Engineer: The target is a DUF5678 domain-containing protein: MGVMEPKEFWEDAKWGREHYAELQERYKDQWVAIVDKRVVSYGKNLKKVEEEAKKLTKKEHIYTTFVESGAAIY

The starting antibody Fv, with heavy (HC) and light (LC) chains each numbered sequentially, is: VH: QVQLVQSGAEVKKPGASVKVSCKAFGYTFTNYLIHWVRQAPGQGLEWVGWINPLSGITNYAQKFQGRVTMTRDTSISTAYMELSRLRSDDTAVYYCARSTTVQYYFDIWGQGTMVTVSS VL: DIQMTQSPSSVSASVGDRVTIACRASESINSWLNWYQQRPGKAPQLLIYAANKLQSGVPSRFSGSGSGTDFTLTINSLQPEDFATYYCQQYQSAQLTFGGGTKLEIK

This is the structural model for those sequences.
């Protein structure tokens, strides 16, 4: 685990927020790693998701978020 | 049950520092951000900043940059906010609240900690 | 910072009334706006997130609408327990901000 710049964290969070309905449809109740405006890894185990994302992207710091299943109103 | 429980009221003199704690129960502490929000008596809500307990990354409101430090101890699921060089207009109830790392709505709030700064 | 202006600052209404509360942003915040209820002496509670999505457990008489700069919270058929102060909050900017609040009082 490292320290990501607050601005980088915000930008990745913003992308996730803008696409959250799609994330909920595909990845509900899972962790996702977001790099360069795309999901690069996902799963139920955060450590594995981060490790795979670091391997695939060569980035030291990976934005991850848990995709909640139940917040939407329809 | 999911809840955030804060430390008790504090009375401080101008120039001192205060450190408020926020302990999480009933959920995975490192999955959510912890925000701090304050409310002066009779006034509205003011966002102070957040910490990501997983990574330790913080983001502070510009007004508090240089005076606030947010930390956490993941082994006891507890977040901390320390505000230094206190002045009388820092008198407020300080709340902690959680959000996801992507959706910044505060679905669970602590009970609040009254911090009184007086000479 | 994005300024959030709530209107009115206070409102009096009767049980059963339909009440609307406005929140205006100083620049577009898309739909990234939340509404909170705060009863006297209590912590705020989330009502609406992402402008129009009802939080779990919140009565259906509450609804939110709007996008861009103009948002409303509507309470259909006001109940005695709805006496509170209501706050909007934006998260378009990394510098999160709240509106000044609207106090709802029963006649």
């Amino acid at each position: 685990m490292g320290v990501m710049e607050p601005k980088e964290f915000w930008e990745d969070a913003k992308w996730g927020r803008e696409h959250y309905a799609e994330l909920q449809e595909r990845y509900k109740d899972q962790w996702v790693a977001i790099v360069d405006k795309r999901v690069v890894s996902y799963g139920k185990n955060l450590k594995k998701v981060e490790e795979e994302a670091k391997k695939l992207t060569k980035k030291e710091h990976i934005y991850t978020t848990f995709v909640e299943s139940g917040a939407a109103i329809y | 049950q999911v809840q955030l429980v804060q430390s008790g009221a504090e009375v401080k003199k101008p120039g001192a520092s205060v450190k408020v704690s926020c302990k999480a129960f009933g959920y995975t502490f490192t999955n959510y951000l912890i925000h701090w929000v304050r409310q002066a008596p009779g006034q509205g809500l003011e966002w102070v900043g957040w910490i990501n307990p997983l990574s330790g990354i913080t983001n502070y409101a510009q007004k508090f940059q240089g005076r606030v430090t947010m930390t956490r101890d993941t082994s006891i699921s507890t977040a901390y906010m320390e505000l230094s060089r206190l002045r009388s207009d820092d008198t407020a109830v300080y709340y902690c609240a959680r959000s996801t790392t992507v959706q910044y709505y505060f679905d669970i709030w602590g009970q609040g900690t009254m911090v009184t700064v007086s000479s | 910072d994005i300024q959030m202006t709530q209107s009115p600052s206070s409102v009096s209404a009767s049980v059963g009334d339909r009440v609307t509360i406005a929140c205006r942003a100083s620049e577009s915040i898309n739909s990234w706006l939340n509404w909170y209820q705060q009863r006297p002496g209590k912590a705020p509670q989330l009502l609406i997130y992402a402008a129009n999505k009802l939080q779990s457990g919140v009565p259906s008489r509450f609804s939110g609408s709007g996008s861009g700069t103009d948002f409303t919270l509507t309470i259909n058929s006001l109940q005695p327990e709805d006496f509170a102060t209501y706050y909007c909050q934006q998260y378009q900017s990394a510098q999160l901000t709240f509106g000044g609040g609207t106090k709802l009082e029963i006649k």

Analyst: All structures and binding effects here are model predictions, not experimental findings.

Engineer: The first variant combines HC Y104L and LC L54M. What happens?

Analyst: HC Tyr104, in CDR-H3, rests against target Trp10, while LC Leu54, in CDR-L2, has no stable target contact. Computed binding goes down, and no reliable pose emerges. Trp10 may prefer an aromatic partner, though the two edits cannot be separated.

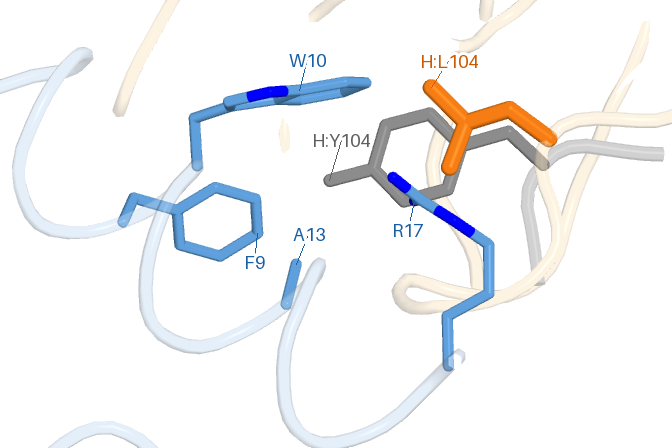
HC Y104L is shown with the old side chain gray, the new one orange, and target Phe9, Trp10, Ala13 and Arg17 blue. In every panel, a dashed line is a polar contact in that particular model; the text counts only contacts that most of the models share.

Engineer: What about LC K53L with LC L54V?

Analyst: Neither original CDR-L2 residue consistently touches the target. This variant is less likely to bind, by the model, and its placement is uncertain. The contacts do not explain the drop.

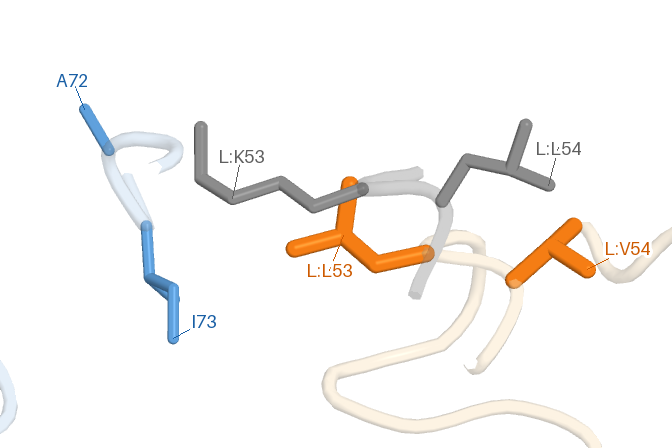
LC K53L and L54V appear with target Ala72 and Ile73.

Engineer: And HC V102S on its own?

Analyst: HC Val102, in CDR-H3, nestles against target Gly16, Arg17, Tyr20 and Thr65, and its backbone hydrogen-bonds to Arg17. Computed binding goes down, leaving no dependable pose. Serine is probably too small and polar for this site.

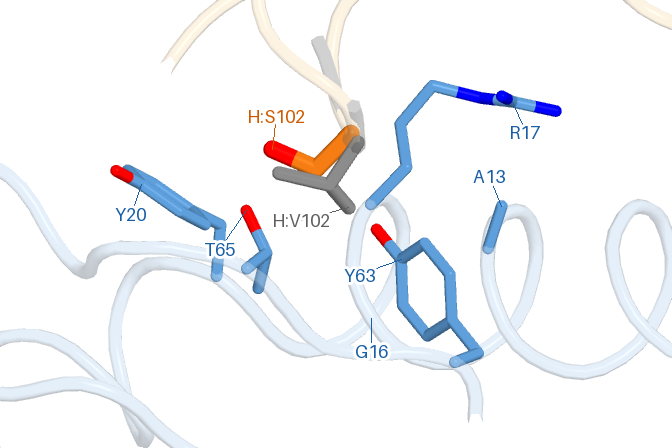
HC V102S is shown among target Gly16, Arg17, Tyr20 and Thr65.

Engineer: How does HC L54Y fare?

Analyst: HC Leu54, in CDR-H2, touches Leu46 on a target helix. Computed binding goes up, making this the working design. Tyrosine keeps that contact and also reaches target Glu50, packing against it and forming a hydrogen bond. A long ring with a polar tip seems to suit this mixed surface, though contacts elsewhere also shift.

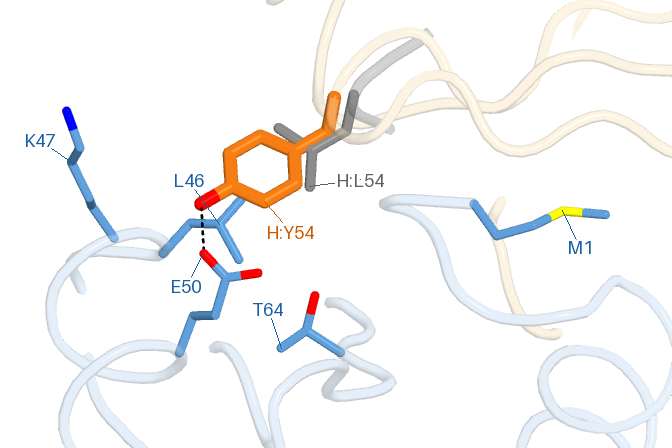
HC L54Y appears beside target Leu46, Lys47 and Glu50.

Engineer: What do HC I57L and HC T101N do together?

Analyst: HC Ile57, in CDR-H2, lies against target Val3, Met4 and Phe9. HC Thr101, in CDR-H3, touches target Phe9 and hydrogen-bonds with Tyr63, Thr65 and the Thr64 backbone. By the model, the variant is more likely to bind, and both edits carry forward. Leucine trades target Met4 for Pro6. Asparagine keeps the hydrogen bonds, adds another to target Tyr63, and packs against Tyr63 and Thr65. That fuller network may help, but neither edit is isolated.

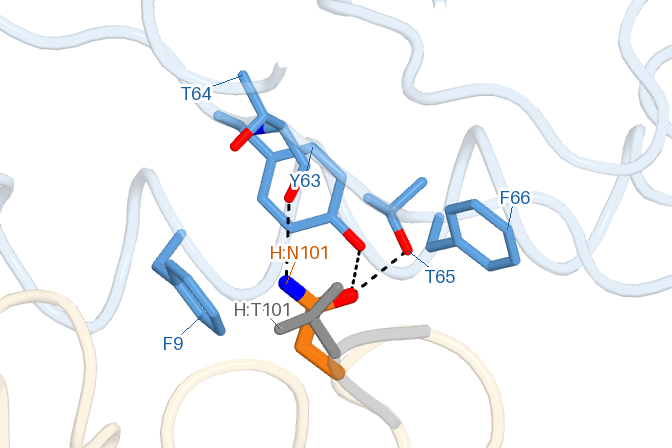
HC T101N is shown with target Phe9, Tyr63, Thr64 and Thr65.

Engineer: What comes of LC L54G with LC Y91R?

Analyst: LC Leu54 makes no lasting target contact, whereas LC Tyr91, in CDR-L3, leans on target Arg17. Computed binding goes down sharply, with no trustworthy pose. Placing a positive charge beside Arg17 could cause repulsion, and glycine might also loosen CDR-L2.

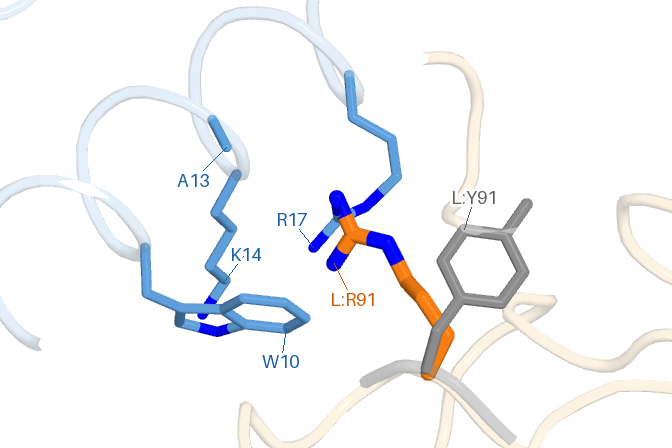
LC Y91R is overlaid on the earlier design's pose, near target Trp10, Lys14 and Arg17.

Engineer: And HC Q103Y paired with LC W32Y?

Analyst: HC Gln103, in CDR-H3, and LC Trp32, in CDR-L1, both press against target Arg17. The pair makes the design far less likely to bind, by the model. Two tyrosines might fit poorly around that arginine, but without a reliable pose this is conjecture.

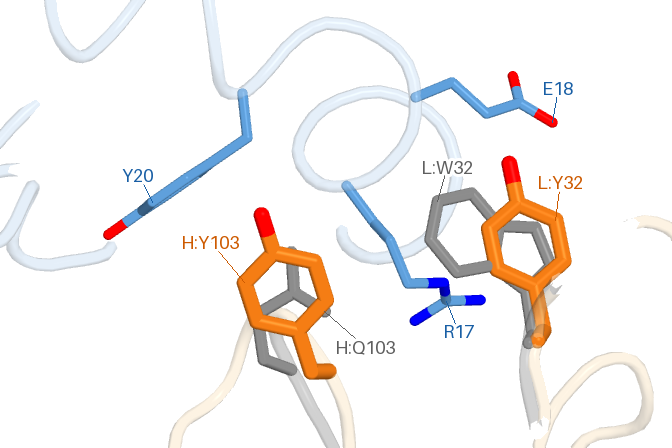
HC Q103Y and LC W32Y are overlaid on the earlier design's pose, with target Arg17, Glu18 and Tyr20.

Engineer: What does HC Y32I do?

Analyst: HC Tyr32, in CDR-H1, only grazes target Glu68 in the working design. Computed binding goes down. Isoleucine finds no steady partner, while HC Leu57 loses target Val3 and LC Leu96 loses target Trp10. The tyrosine may help seat the antibody despite its marginal contact.

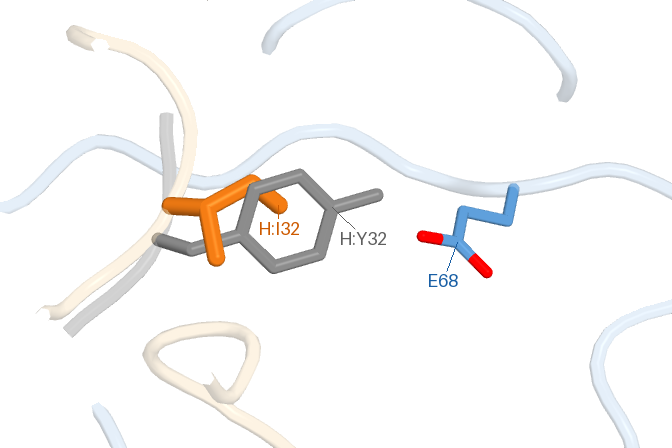
HC Y32I appears with target Glu68.

Engineer: How about HC Y104F with LC W32F?

Analyst: HC Tyr104 sits against target Trp10, and LC Trp32 against target Arg17. Computed binding goes up, so both edits join the working design. Each phenylalanine keeps its predecessor's partner, and LC Phe32 adds target Glu18, although some neighbouring contacts with Arg17 and Trp10 disappear. Plain aromatic rings appear sufficient at both sites, but either edit could account for the gain.

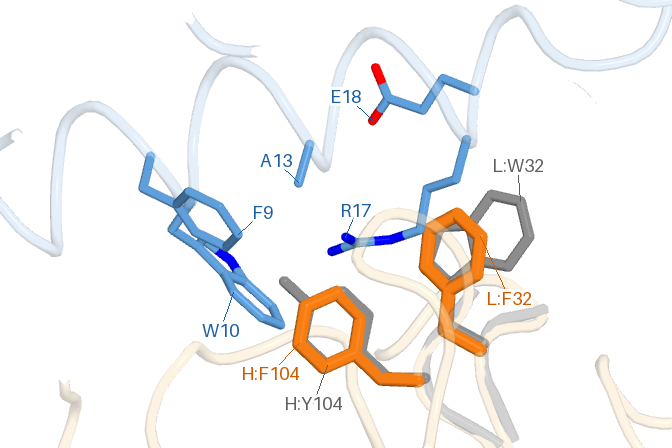
HC Y104F and LC W32F are shown with target Trp10, Arg17 and Glu18.

Engineer: What follows from HC N101H and LC F32D?

Analyst: HC Asn101 hydrogen-bonds along target Tyr63 to Thr65, and LC Phe32 covers target Arg17 and Glu18. Computed binding goes down steeply. Histidine packs against target Trp31 and Thr65 but loses the side-chain hydrogen bonds to Tyr63 and Thr65. Aspartate forms a salt bridge with Arg17 in place of the ring's packing. HC Tyr54 also loses a hydrogen bond and packing that the working design has with target Lys47. The salt bridge apparently cannot offset these losses.

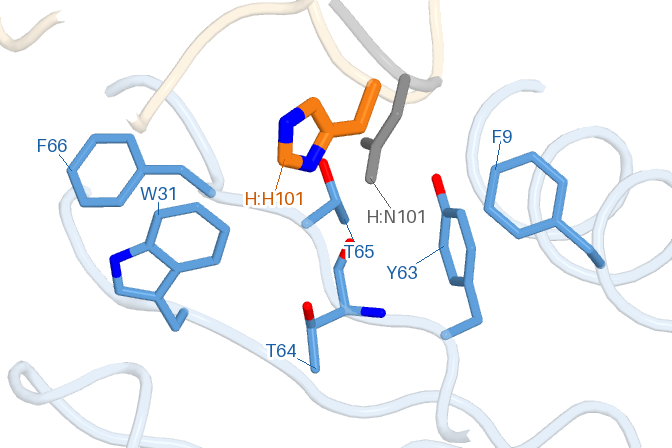
HC N101H appears among target Trp31, Tyr63, Thr64 and Thr65.

Engineer: And HC Y32R with HC Q103A?

Analyst: HC Tyr32 brushes target Glu68, and HC Gln103 now only skims target Arg17 and Tyr20. The result is less likely to bind, by the model. Arginine makes a salt bridge with Glu68, alanine has no stable contact, and CDR-H2 lets go of target Lys47 and Val3. Those losses may outweigh the new charge pair.

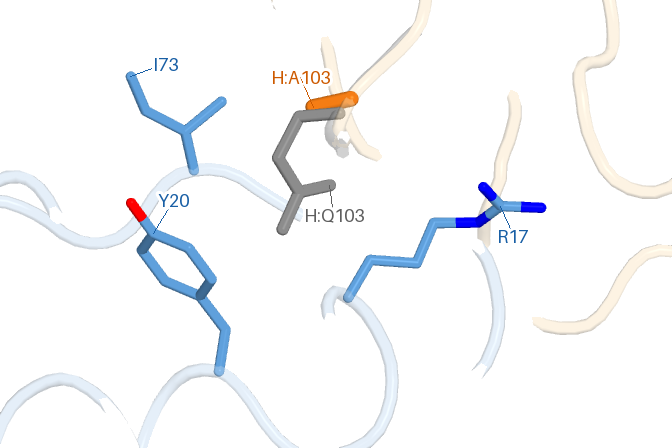
HC Q103A is shown near target Arg17, Tyr20 and Ile73.

Engineer: What happens with HC N31S and HC V102F?

Analyst: HC Asn31, in CDR-H1, touches target Trp31, while HC Val102 meets target Gly16, Arg17 and Tyr20. Computed binding goes down by a wide margin. Serine loses Trp31. Phenylalanine keeps valine's partners, but CDR-H2 loses target Lys47 and Pro6. The missing Trp31 contact, displacement by the larger ring, or both could be responsible.

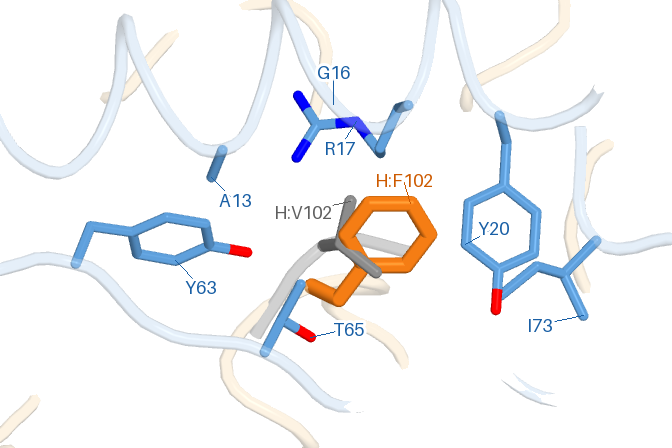
HC V102F appears with target Gly16, Arg17 and Tyr20.

Engineer: What about HC V102I alone?

Analyst: HC Val102 starts against the same three helix residues. Computed binding is essentially unchanged, and the working design keeps valine. Isoleucine adds packing with target Thr65 and a backbone hydrogen bond to Arg17. The site seems to tolerate a slightly larger branched hydrophobe without rewarding it.

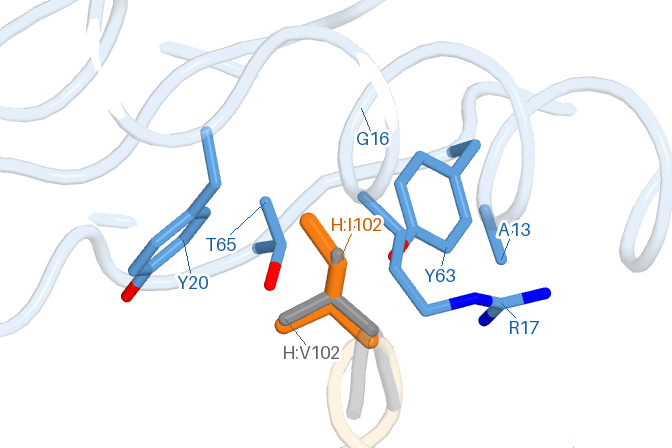
HC V102I is shown among target Gly16, Arg17, Tyr20 and Thr65.

Engineer: How do HC N52Y and LC A94D fare?

Analyst: HC Asn52, in CDR-H2, hardly reaches target Phe9, and LC Ala94, in CDR-L3, rests on target Trp10. This variant is more likely to bind, by the model, and becomes the working design. Tyrosine packs against Phe9, while aspartate retains the Trp10 contact. Better coverage of Phe9 is a plausible reason, though the aspartate may contribute too.

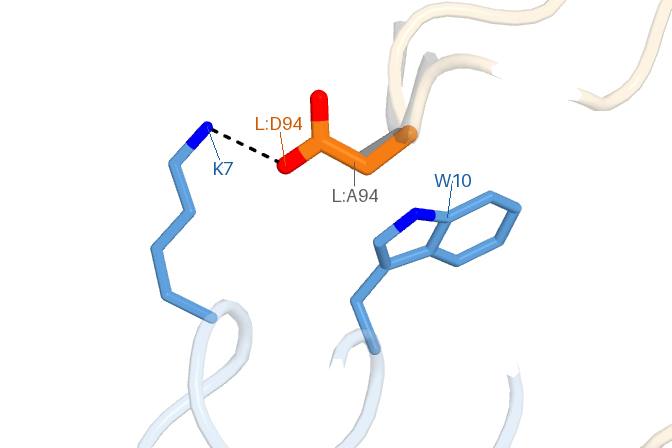
LC A94D appears beside target Lys7 and Trp10.

Engineer: And HC V102P with LC D94E?

Analyst: HC Val102 contacts target Gly16, Arg17 and Tyr20, and LC Asp94 contacts target Trp10. Computed binding goes down greatly. Glutamate keeps Trp10, and proline adds target Ala13 and Thr65. However, the backbone hydrogen bond of HC Asn101 switches from target Tyr63 to Thr65, and HC Tyr54 loses target Lys47. Proline may distort the loop, although its effect is not isolated.

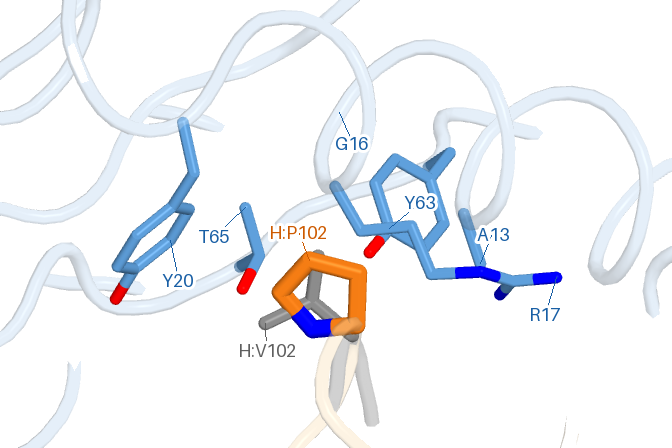
HC V102P is shown with target Ala13, Gly16, Arg17, Tyr20 and Thr65.

Engineer: What do HC L57Y and LC D94N give?

Analyst: HC Leu57 lies against target Val3, Pro6 and Phe9, with LC Asp94 against target Trp10. By the model, this variant is much less likely to bind. Tyrosine gives up Val3, reaches target Glu5 and hydrogen-bonds to His61, while HC Tyr54 loses target Lys47. Asparagine still touches Trp10. The bulkier ring may shift CDR-H2, or the lost negative charge may matter.

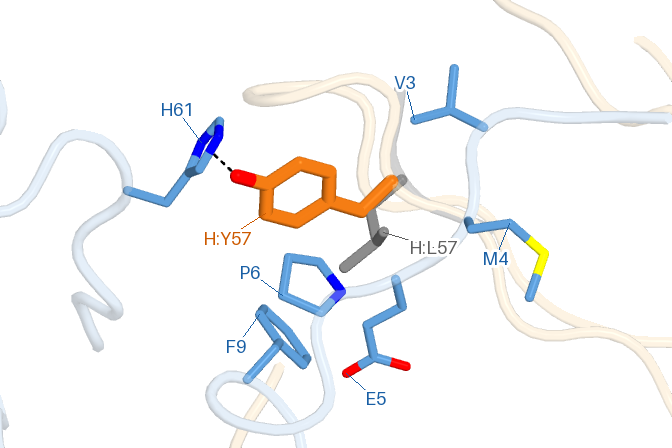
HC L57Y appears among target Val3, Glu5, Pro6, Phe9 and His61.

Engineer: How about HC Y52W with HC V102Y?

Analyst: HC Tyr52 covers target Phe9, and HC Val102 sits against target Gly16, Arg17 and Tyr20. Computed binding goes down. Tryptophan keeps Phe9, while the new tyrosine hydrogen-bonds to Tyr20 but loses Gly16. Contacts with target Lys47 and Val3 also disappear, suggesting that the larger side chains change how the antibody sits.

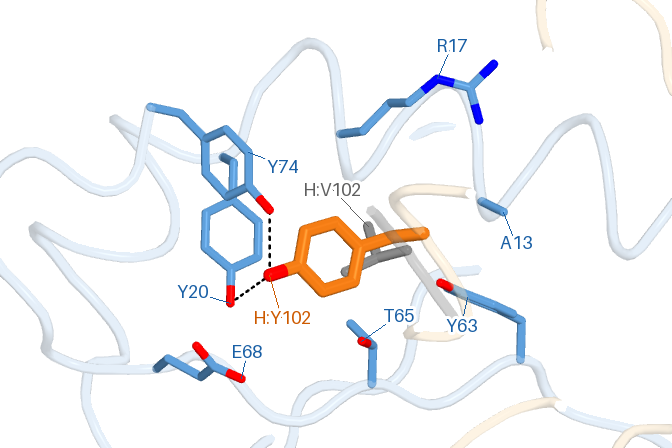
HC V102Y is shown near target Arg17, Tyr20 and Thr65.

Engineer: What results from HC F104N and LC Y49W?

Analyst: HC Phe104 packs against target Trp10, while LC Tyr49, in the framework, now has no steady target contact. The variant is less likely to bind, by the model. Asparagine still touches Trp10 and hydrogen-bonds to target Arg17, but LC Tyr91 loses its backbone bond to that arginine. The new tryptophan finds no stable partner. Losing the ring beside Trp10 is a likely cost, though the framework edit could share the blame.

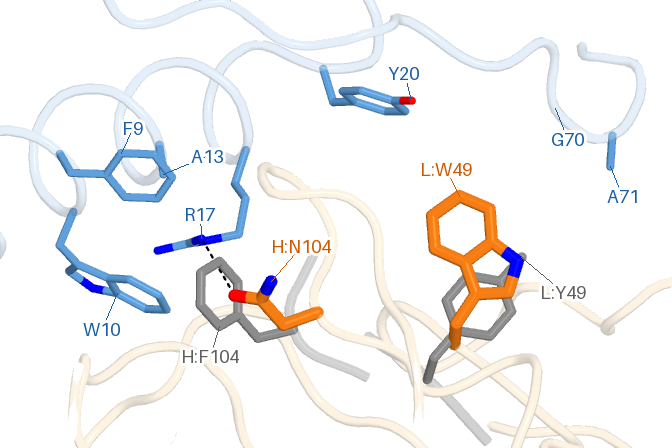
HC F104N and LC Y49W appear with target Trp10, Arg17 and Ala71.

Engineer: Which design is best overall?

Analyst: It is the working design carrying HC N52Y, L54Y, I57L, T101N and Y104F, plus LC W32F and A94D. By the model, it is far more likely to bind than the start, and its interface is predicted with confidence. Its sequence is: VH: QVQLVQSGAEVKKPGASVKVSCKAFGYTFTNYLIHWVRQAPGQGLEWVGWIYPYSGLTNYAQKFQGRVTMTRDTSISTAYMELSRLRSDDTAVYYCARSTNVQFYFDIWGQGTMVTVSS VL: DIQMTQSPSSVSASVGDRVTIACRASESINSFLNWYQQRPGKAPQLLIYAANKLQSGVPSRFSGSGSGTDFTLTINSLQPEDFATYYCQQYQSDQLTFGGGTKLEIK

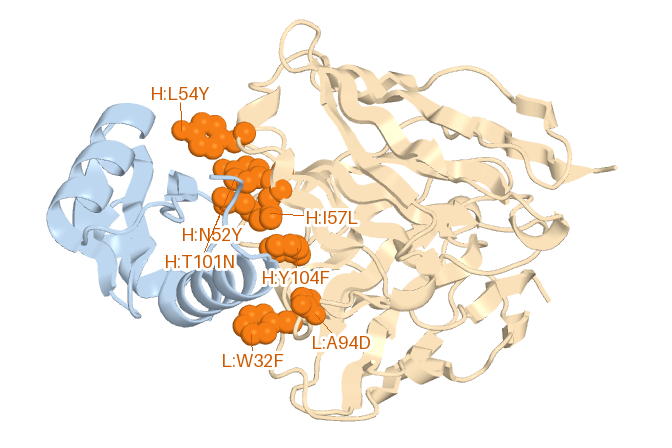
The final complex shows the target in pale blue, the binder in pale orange, and side chains that differ from the start as orange spheres.

Engineer: What does this target want from a binder?

Analyst: The predictions favor aromatic packing along its helical surface: HC Trp50 and Tyr52 on target Phe9, HC Phe104 on target Trp10, and LC Phe32 and Tyr91 on target Arg17. They also favor HC Tyr54, whose ring and hydroxyl span target Leu46, Lys47 and Glu50, and a compact branched hydrophobe, valine or isoleucine, at HC position 102. Those two preferences rest on single edits.

Paired edits support HC Asn101 for hydrogen bonds along target Tyr63 to Thr65, HC Leu57 for the nonpolar patch of target Val3, Pro6 and Phe9, and LC Asp94 beside target Trp10. HC Asn31, against target Trp31, and HC Tyr32 look worth keeping.

The predictions disfavor serine at HC position 102 and, with less certain attribution, proline or large rings there, nonaromatic residues at HC position 104, and charged replacements for the rings around target Arg17. A new salt bridge or hydrogen bond does not guarantee higher computed binding, especially when existing contacts, such as HC Tyr54 with target Lys47, are lost along the way.